# A nanobody against YafO, one swap at a time

The starting design is a 120-residue nanobody that sits against a β-strand of its target and reaches over the neighbouring helices and loops. That target is the mRNA interferase YafO from Gammaproteobacteria.

Target sequence: MTARVFLSEGIDWTTPGNEQLVDDFKKYVIDKKLPTSFGRDAPLNRPKDALFAGLFHLHLGDFNRHTFQYHRTSDDWLIYAKGLYDSNMYLLIDVLSPDAHKQSNNIDLVKSYIAIADKFRDTF

Starting design: QLQLVESGGGLVQAGGSMRLSCAASGTISNYAVGWHRQAPGKQRELVARIDGGDTFYDDSVKGRFTISRDNTKNTVYLQMNSLKVEDTAVYYCAAVFSDWDKPLKFKIYWGQGTQVTVSS

The predicted pose of the binder on its target:
């Protein structure tokens, strides 16, 4: 079964960096290949409603290939959602860069991600 | 822009059957299509979805409702059997273009809804 990747409307995914990110994310979830630019991939759990909306943050960087994914951390994150009814459905939402940890403390920003994820998960 | 029109709703007695139709203005073979319902004072909820050969049903309708698609008529159906008073709601169809090979911008198209009323 193949994963399916959707893109949010609120960001320009056609910039050169974002095009590479989208291509890498497809390989990551479809081909199960870990790019050296991808690090820790974990639920976004603050506030708790982000966790319930199925939001994740994926650390982006230039990592050593010998470092386990869990230990690859950065302050540049991809925000994405997984489907509620289908765990092979993905929505790419935003790229938080720079200072992703600081930006993620902005409650209004995270609430906007929750709303985007909720709409996606109404059907997936 | 895809347009969706629901039909087939109305008044039915509990235990009865009804078939809803969702007619699309264009080809729907590459869409995930869902039936949703919203009862008065409640949030809209997914009832059933068809996406390629895969189907989903909410637990409250499993064994009673069947979703199907006729790609030659660009129409998705919801066959509702053994209807209960709690099935009373406005039923909406929704479609999301769903390409397994490439990322696409997420966009959901909604119909305007059809009322289903189940009397005891």
């Amino acid at each position: 079964m193949t994963a399916r990747v959707f893109l949010s409307e609120g960001i320009d995914w056609t910039t050169p960096g974002n095009e590479q990110l989208v291509d890498d994310f497809k390989k990551y979830v479809i081909d199960k290949k870990l790019p050296t630019s991808f690090g820790r991939d974990a639920p976004l759990n603050r506030p708790k409603d982000a966790l319930f909306a199925g939001l994740f943050h994926l650390h982006l960087g230039d990592f050593n290939r010998h470092t386990f994914q869990y230990h690859r951390t950065s302050d540049d994150w991809l925000i994405y959602a997984k489907g509620l009814y289908d765990s092979n459905m993905y929505l790419l939402i935003d790229v938080l860069s720079p200072d992703a940890h600081k930006q993620s403390n902005n409650i209004d920003l995270v609430k906007s991600y929750i709303a985007i994820a909720d709409k996606f998960r109404d059907t997936f | 822009q895809l347009q969706l029109v629901e039909s087939g709703g109305g008044l039915v007695q509990a235990g009865g059957s009804m078939r809803l139709s969702c007619a699309a203005s264009g080809t729907i073979s590459n869409y995930a299509v869902g039936w949703h319902r919203q009862a008065p004072g409640k949030q809209r909820e997914l009832v059933a979805r068809i996406d390629g050969g895969d189907t989903f049903y909410d637990d409250s309708v499993k064994g009673r409702f069947t979703i199907s698609r006729d790609n030659t008529k660009n129409t998705v159906y919801l066959q509702m059997n053994s209807l209960k008073v709690e099935d009373t709601a406005v039923y909406y169809c929704a479609a999301v273009f769903s390409d397994w090979d490439k990322p696409l911008k997420f966009k959901i198209y909604w119909g305007q809804g059809t009322q289903v009323t189940v009397s005891s």

Every structure and change in binding here is a computational prediction rather than a measurement. Residues are numbered sequentially along each chain, not by an antibody scheme.

In the binder's CDR3 loop, L104 and F106 form backbone hydrogen bonds with target L7. Binder V96 and F106 meet a largely aromatic patch around target F6 and F124, and A32 of CDR1 touches its edge. From CDR2, R49 and D51 form salt bridges with target D86 and R4, respectively. Each step makes one swap in the running best, beginning with this design.

## Step 1: F56T

F56T weakens the modelled interaction. This CDR2 phenylalanine rests against target Y85, and threonine is probably too small to replace its ring. The variant cannot be placed reliably, so its contacts are unknown.

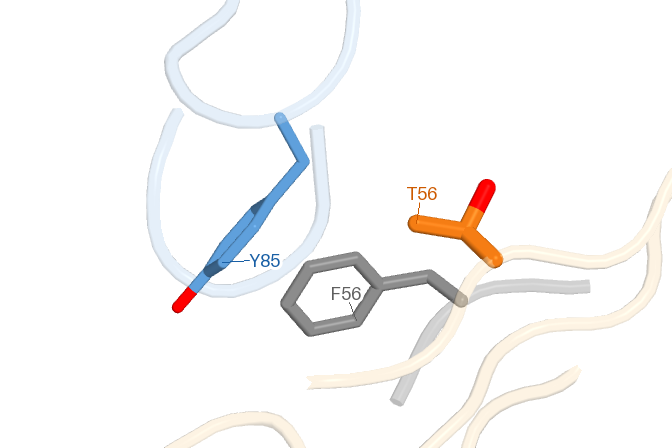
F56T beside target Y85, with the old side chain in gray, the new one in orange and the target in blue. These views use one predicted model apiece and draw its polar contacts as dashes; some don't hold up in repeat predictions, and the text doesn't count them.

## Step 2: D99Y

D99Y, in CDR3, is predicted to be deleterious. The aspartate only grazes target R4, and the tyrosine variant has no dependable structure. The contacts do not explain this result.

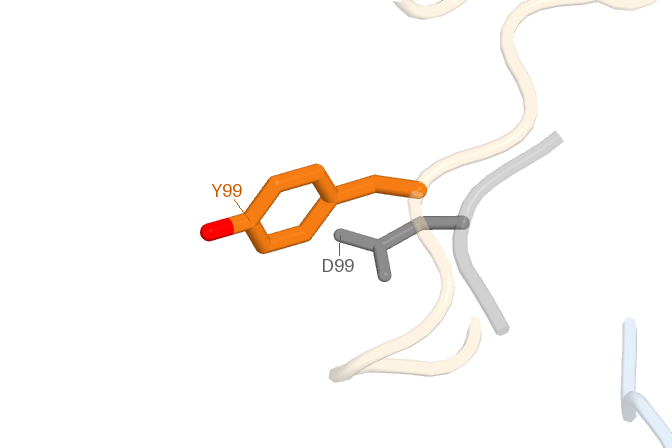
D99Y, with no target residue near enough to draw.

## Step 3: D101N

D101N is predicted to be neutral, so the starting design remains the running best. Both versions of this CDR3 residue hydrogen-bond to target K26 through their backbone, which may be why removing the charge matters little.

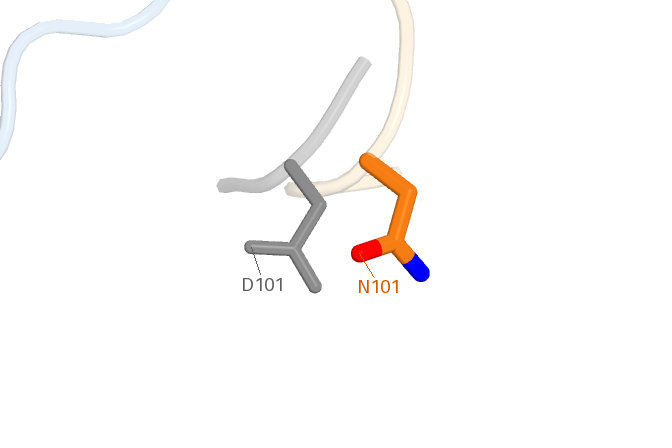
D101N, with no target residue within drawing range.

## Step 4: L104T

With L104T, the modelled interaction gets much stronger, and this becomes the running best. The CDR3 residue keeps its backbone bond to target L7 and adds one to V5, while binder K107 comes against target E9. Threonine favors extended backbones, so it may help the loop lie along the target's strand.

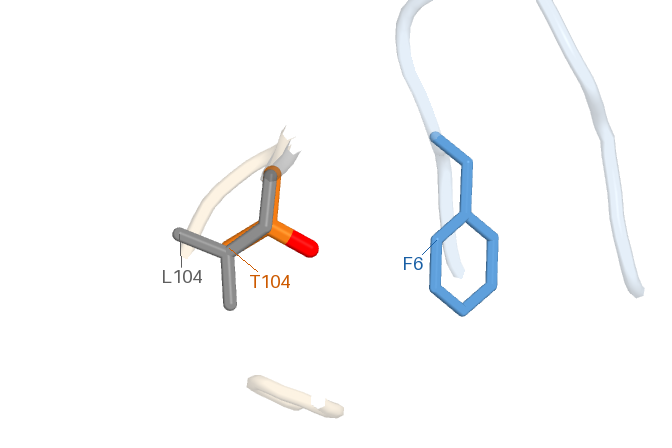
L104T next to target F6.

## Step 5: F106I

F106I makes the design far less likely to bind, by the model. This CDR3 ring nestles among target F6, L91, K119, F120 and F124. Isoleucine is also hydrophobic but probably cannot fill the same space, although the variant's placement is uncertain.

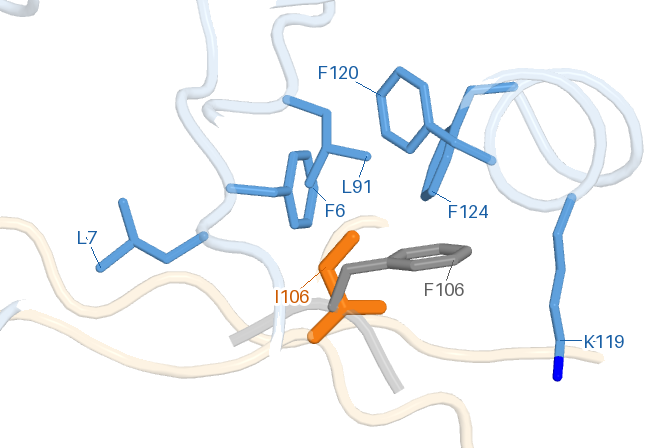
F106I among target F6, L7, L91, K119, F120 and F124.

## Step 6: F106V

F106V is predicted to be strongly deleterious. Valine is smaller still, and again no trustworthy arrangement emerges. Together, the two swaps suggest that this pocket needs the size or flat shape of a ring.

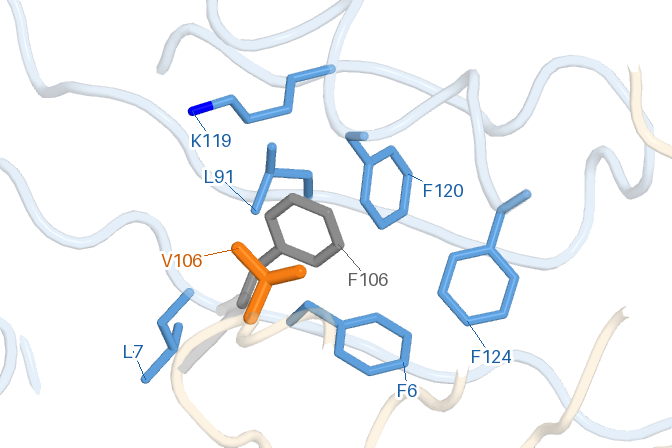
F106V surrounded by target F6, L7, L91, K119, F120 and F124.

## Step 7: P103Y

The modelled interaction gets much weaker with P103Y. The CDR3 proline fits against target V5, L7 and V22. Tyrosine may crowd this hydrophobic spot or loosen a bend that proline holds, but the variant's structure is too uncertain to say.

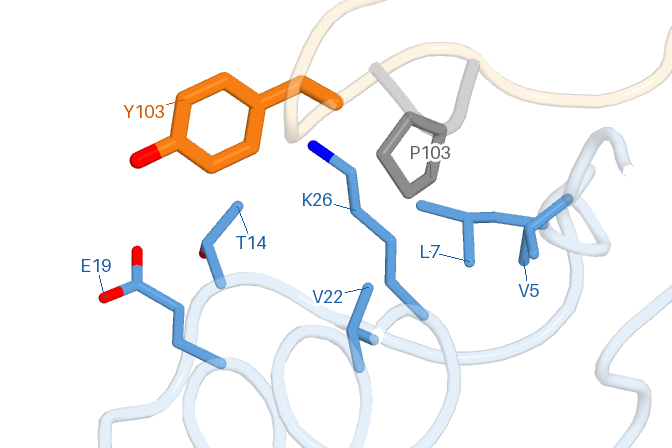
P103Y overlaid on the earlier design's pose, near target V5, L7, V22 and K26.

## Step 8: A32I

A32I is predicted to be beneficial and joins L104T in the running best. Both side chains touch target F124 from CDR1, and the larger one plausibly fills the space there better. Elsewhere, binder S98 gains contact with target F6, and binder K107 leaves target E9.

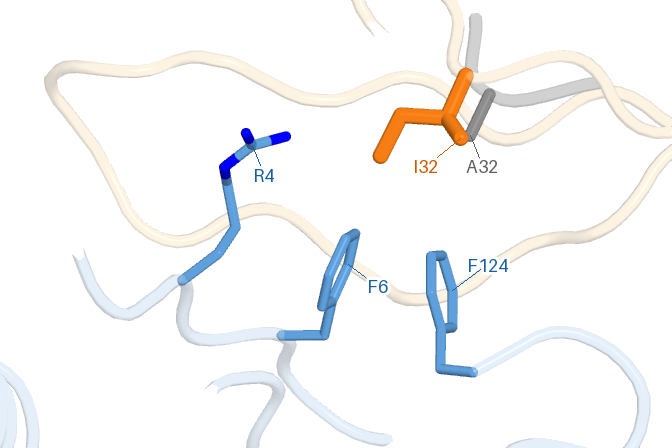
A32I with target R4, F6 and F124.

## Step 9: I32E

I32E greatly weakens the modelled interaction. Glutamate still touches target F124 and even forms a salt bridge with target R4. A likely reason for the loss is that stripping water from a charge beside aromatic rings costs more than the bridge returns.

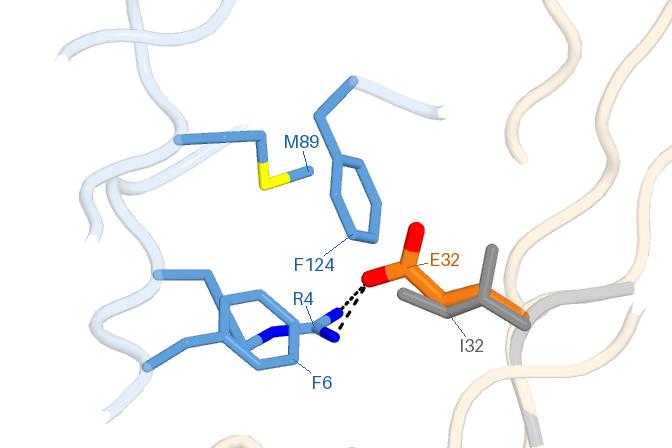
I32E with target R4, F6, M89 and F124.

## Step 10: S98D

By the model, S98D makes binding less likely. This CDR3 position trades a hydrogen bond to target R4 for a salt bridge and stays against target F6, while binder T104 loses its backbone bond to target V5. The charge may sit poorly beside the ring, or it may shift the loop.

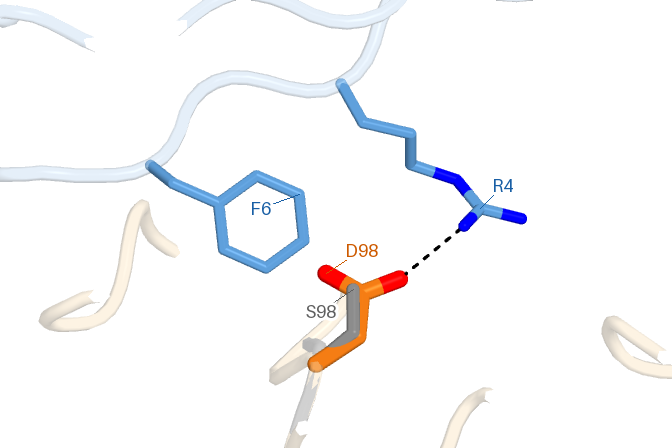
S98D beside target R4 and F6.

## Step 11: K105R

K105R leaves predicted binding about the same and is not kept. The CDR3 lysine lies against target E9, whereas arginine hydrogen-bonds to the backbone of target S8 and I11. The exchange seems roughly even, perhaps because the new bonds replace bonds to water.

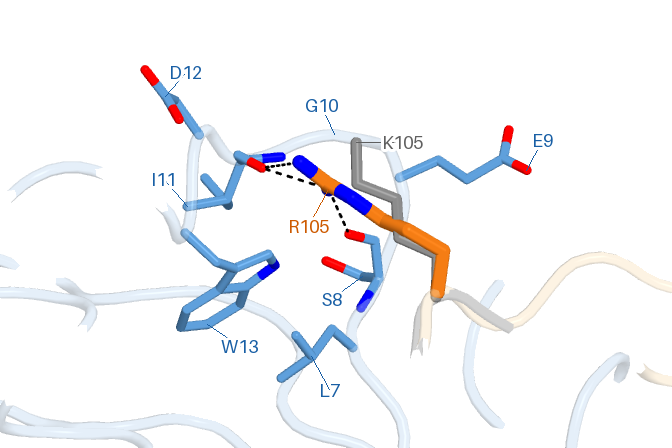
K105R along the target stretch from L7 to W13.

## Step 12: K105S

K105S is predicted to be neutral, and lysine stays. Serine only brushes target L7 and E9. Since shortening the side chain costs so little, lysine's contact with that glutamate probably contributes little, despite their opposite charges.

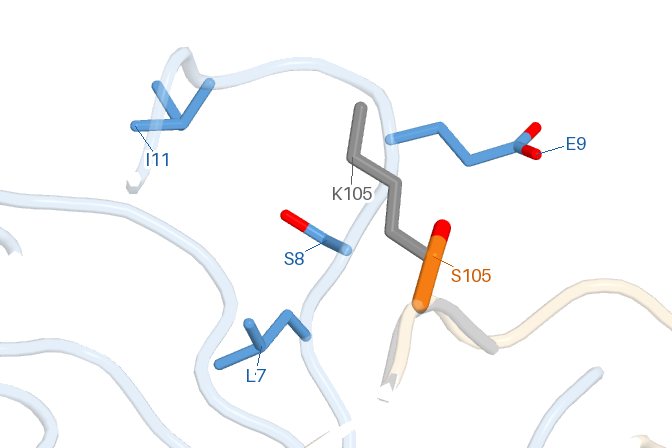
K105S near target L7, S8, E9 and I11.

## Step 13: T104K

With T104K, the modelled interaction gets weaker. The backbone bond to target L7 survives, but the one to V5 goes, as in the original leucine version. A side chain can evidently influence contacts that its backbone makes.

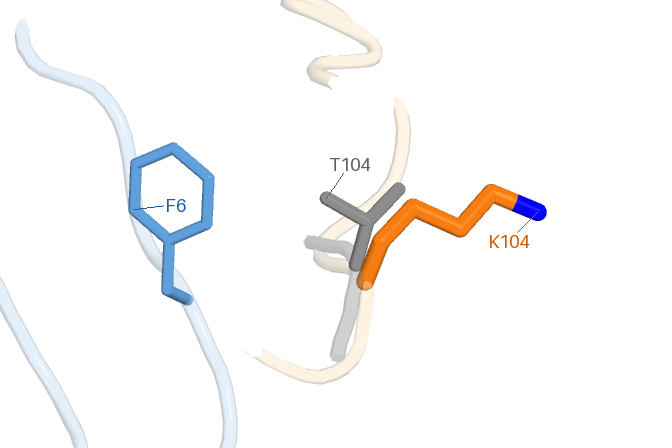
T104K next to target F6.

## Step 14: T104F

T104F is predicted to be strongly deleterious. It too keeps the bond to target L7 and loses the one to V5, so these contacts do not explain why it fares worse than lysine. Threonine is the only small, β-branched residue tried here, and that shape may be what suits the position.

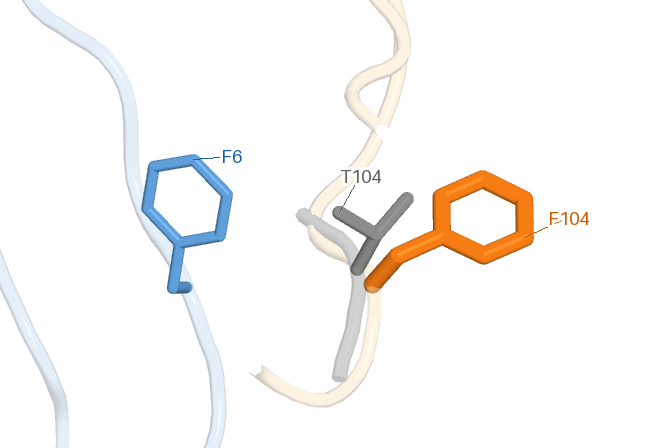
T104F beside target F6.

## Step 15: R49Y

R49Y leaves the design less likely to bind, by the model. The CDR2 arginine pairs with target D86, hydrogen-bonds to the backbone of T123 and leans on T123 and F124. Tyrosine instead hydrogen-bonds to target D86 and touches M89.

Binder F106 and I108 gain contact with target T123, while binder T104 loses its bond to target V5. The new contacts apparently cannot replace arginine's charge and reach.

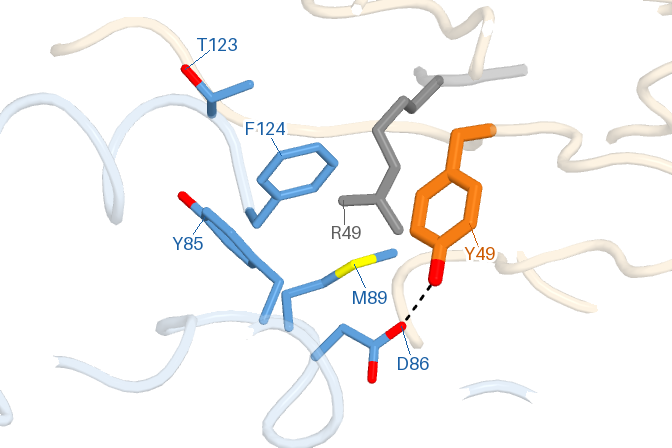
R49Y among target Y85, D86, M89, T123 and F124.

## Step 16: K105I

K105I strengthens the modelled interaction and is carried into the running best. Isoleucine keeps the contact with target E9 and also settles against L7, offering a hydrophobic fit that lysine, arginine and serine presumably lack. Binder T104 loses its bond to target V5 here too, so that bond alone is unlikely to account for threonine's advantage.

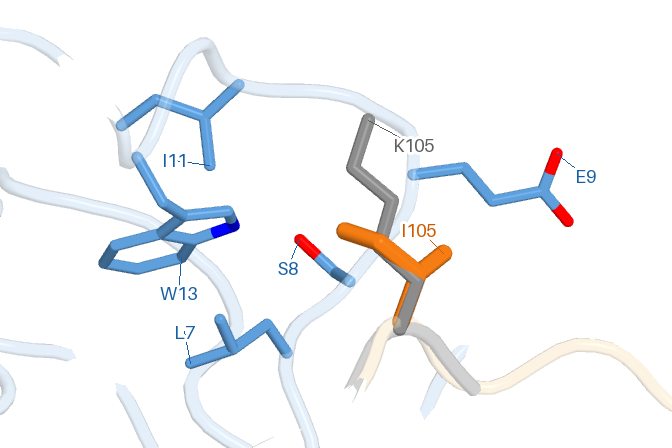
K105I with target L7, S8, E9, I11 and W13.

## Step 17: D51W

D51W is predicted to be deleterious and is not kept. In CDR2, tryptophan lies against target R4 and M89 but gives up the salt bridge to R4. Binder S98 also loses its hydrogen bond to that arginine, suggesting that bulk is a poor substitute for these polar partners.

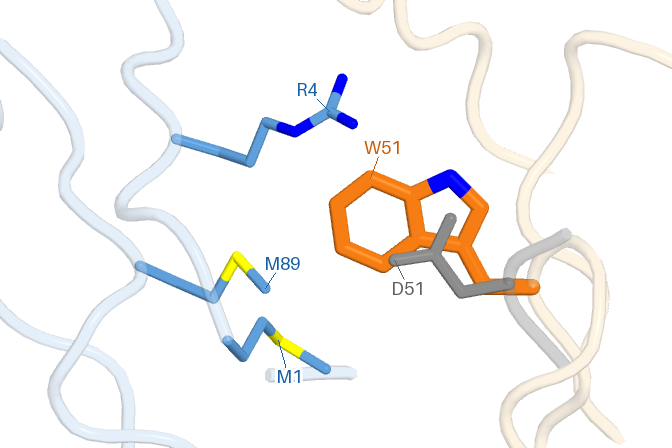
D51W with target M1, R4 and M89.

## The resulting design

The overall best carries A32I, L104T and K105I, and its modelled interaction is much stronger than that of the starting design.

Final design: QLQLVESGGGLVQAGGSMRLSCAASGTISNYIVGWHRQAPGKQRELVARIDGGDTFYDDSVKGRFTISRDNTKNTVYLQMNSLKVEDTAVYYCAAVFSDWDKPTIFKIYWGQGTQVTVSS

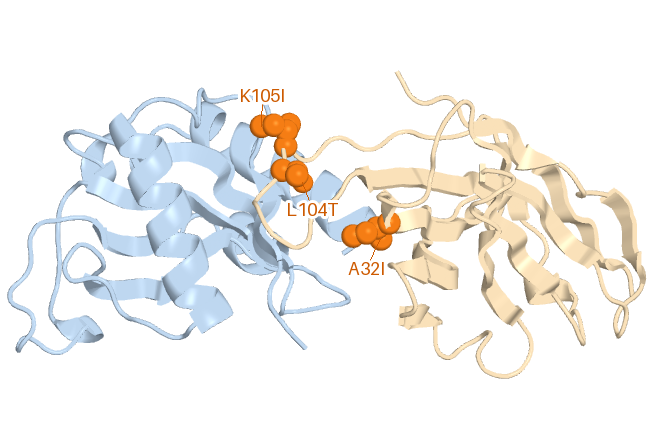
The whole final complex, with the target in pale blue, the binder in pale orange and the side chains that differ from the start as orange spheres.

## What YafO wants from a binder

The predictions favor a CDR3 that pairs its backbone with the target strand at L7. Along that binder stretch, they prefer compact proline at 103, small β-branched threonine at 104, hydrophobic isoleucine at 105 and phenylalanine at 106, whose ring meets target F6, F120 and F124. Isoleucine at binder 32 adds to this hydrophobic center.

Around it, the model favors keeping binder R49 opposite target D86, binder D51 and S98 at target R4, and the ring of binder F56 on target Y85. It also prefers aspartate to tyrosine at binder 99, for unclear reasons, while 101 accepts aspartate or asparagine.

The predictions argue against shrinking the binder's aromatic residues at 56 and 106, putting large side chains at 103 or 104, and trading the charges at 49 and 51 for rings. They also disfavor acids at 32 and 98, beside the target's aromatic patch, even when a new salt bridge forms.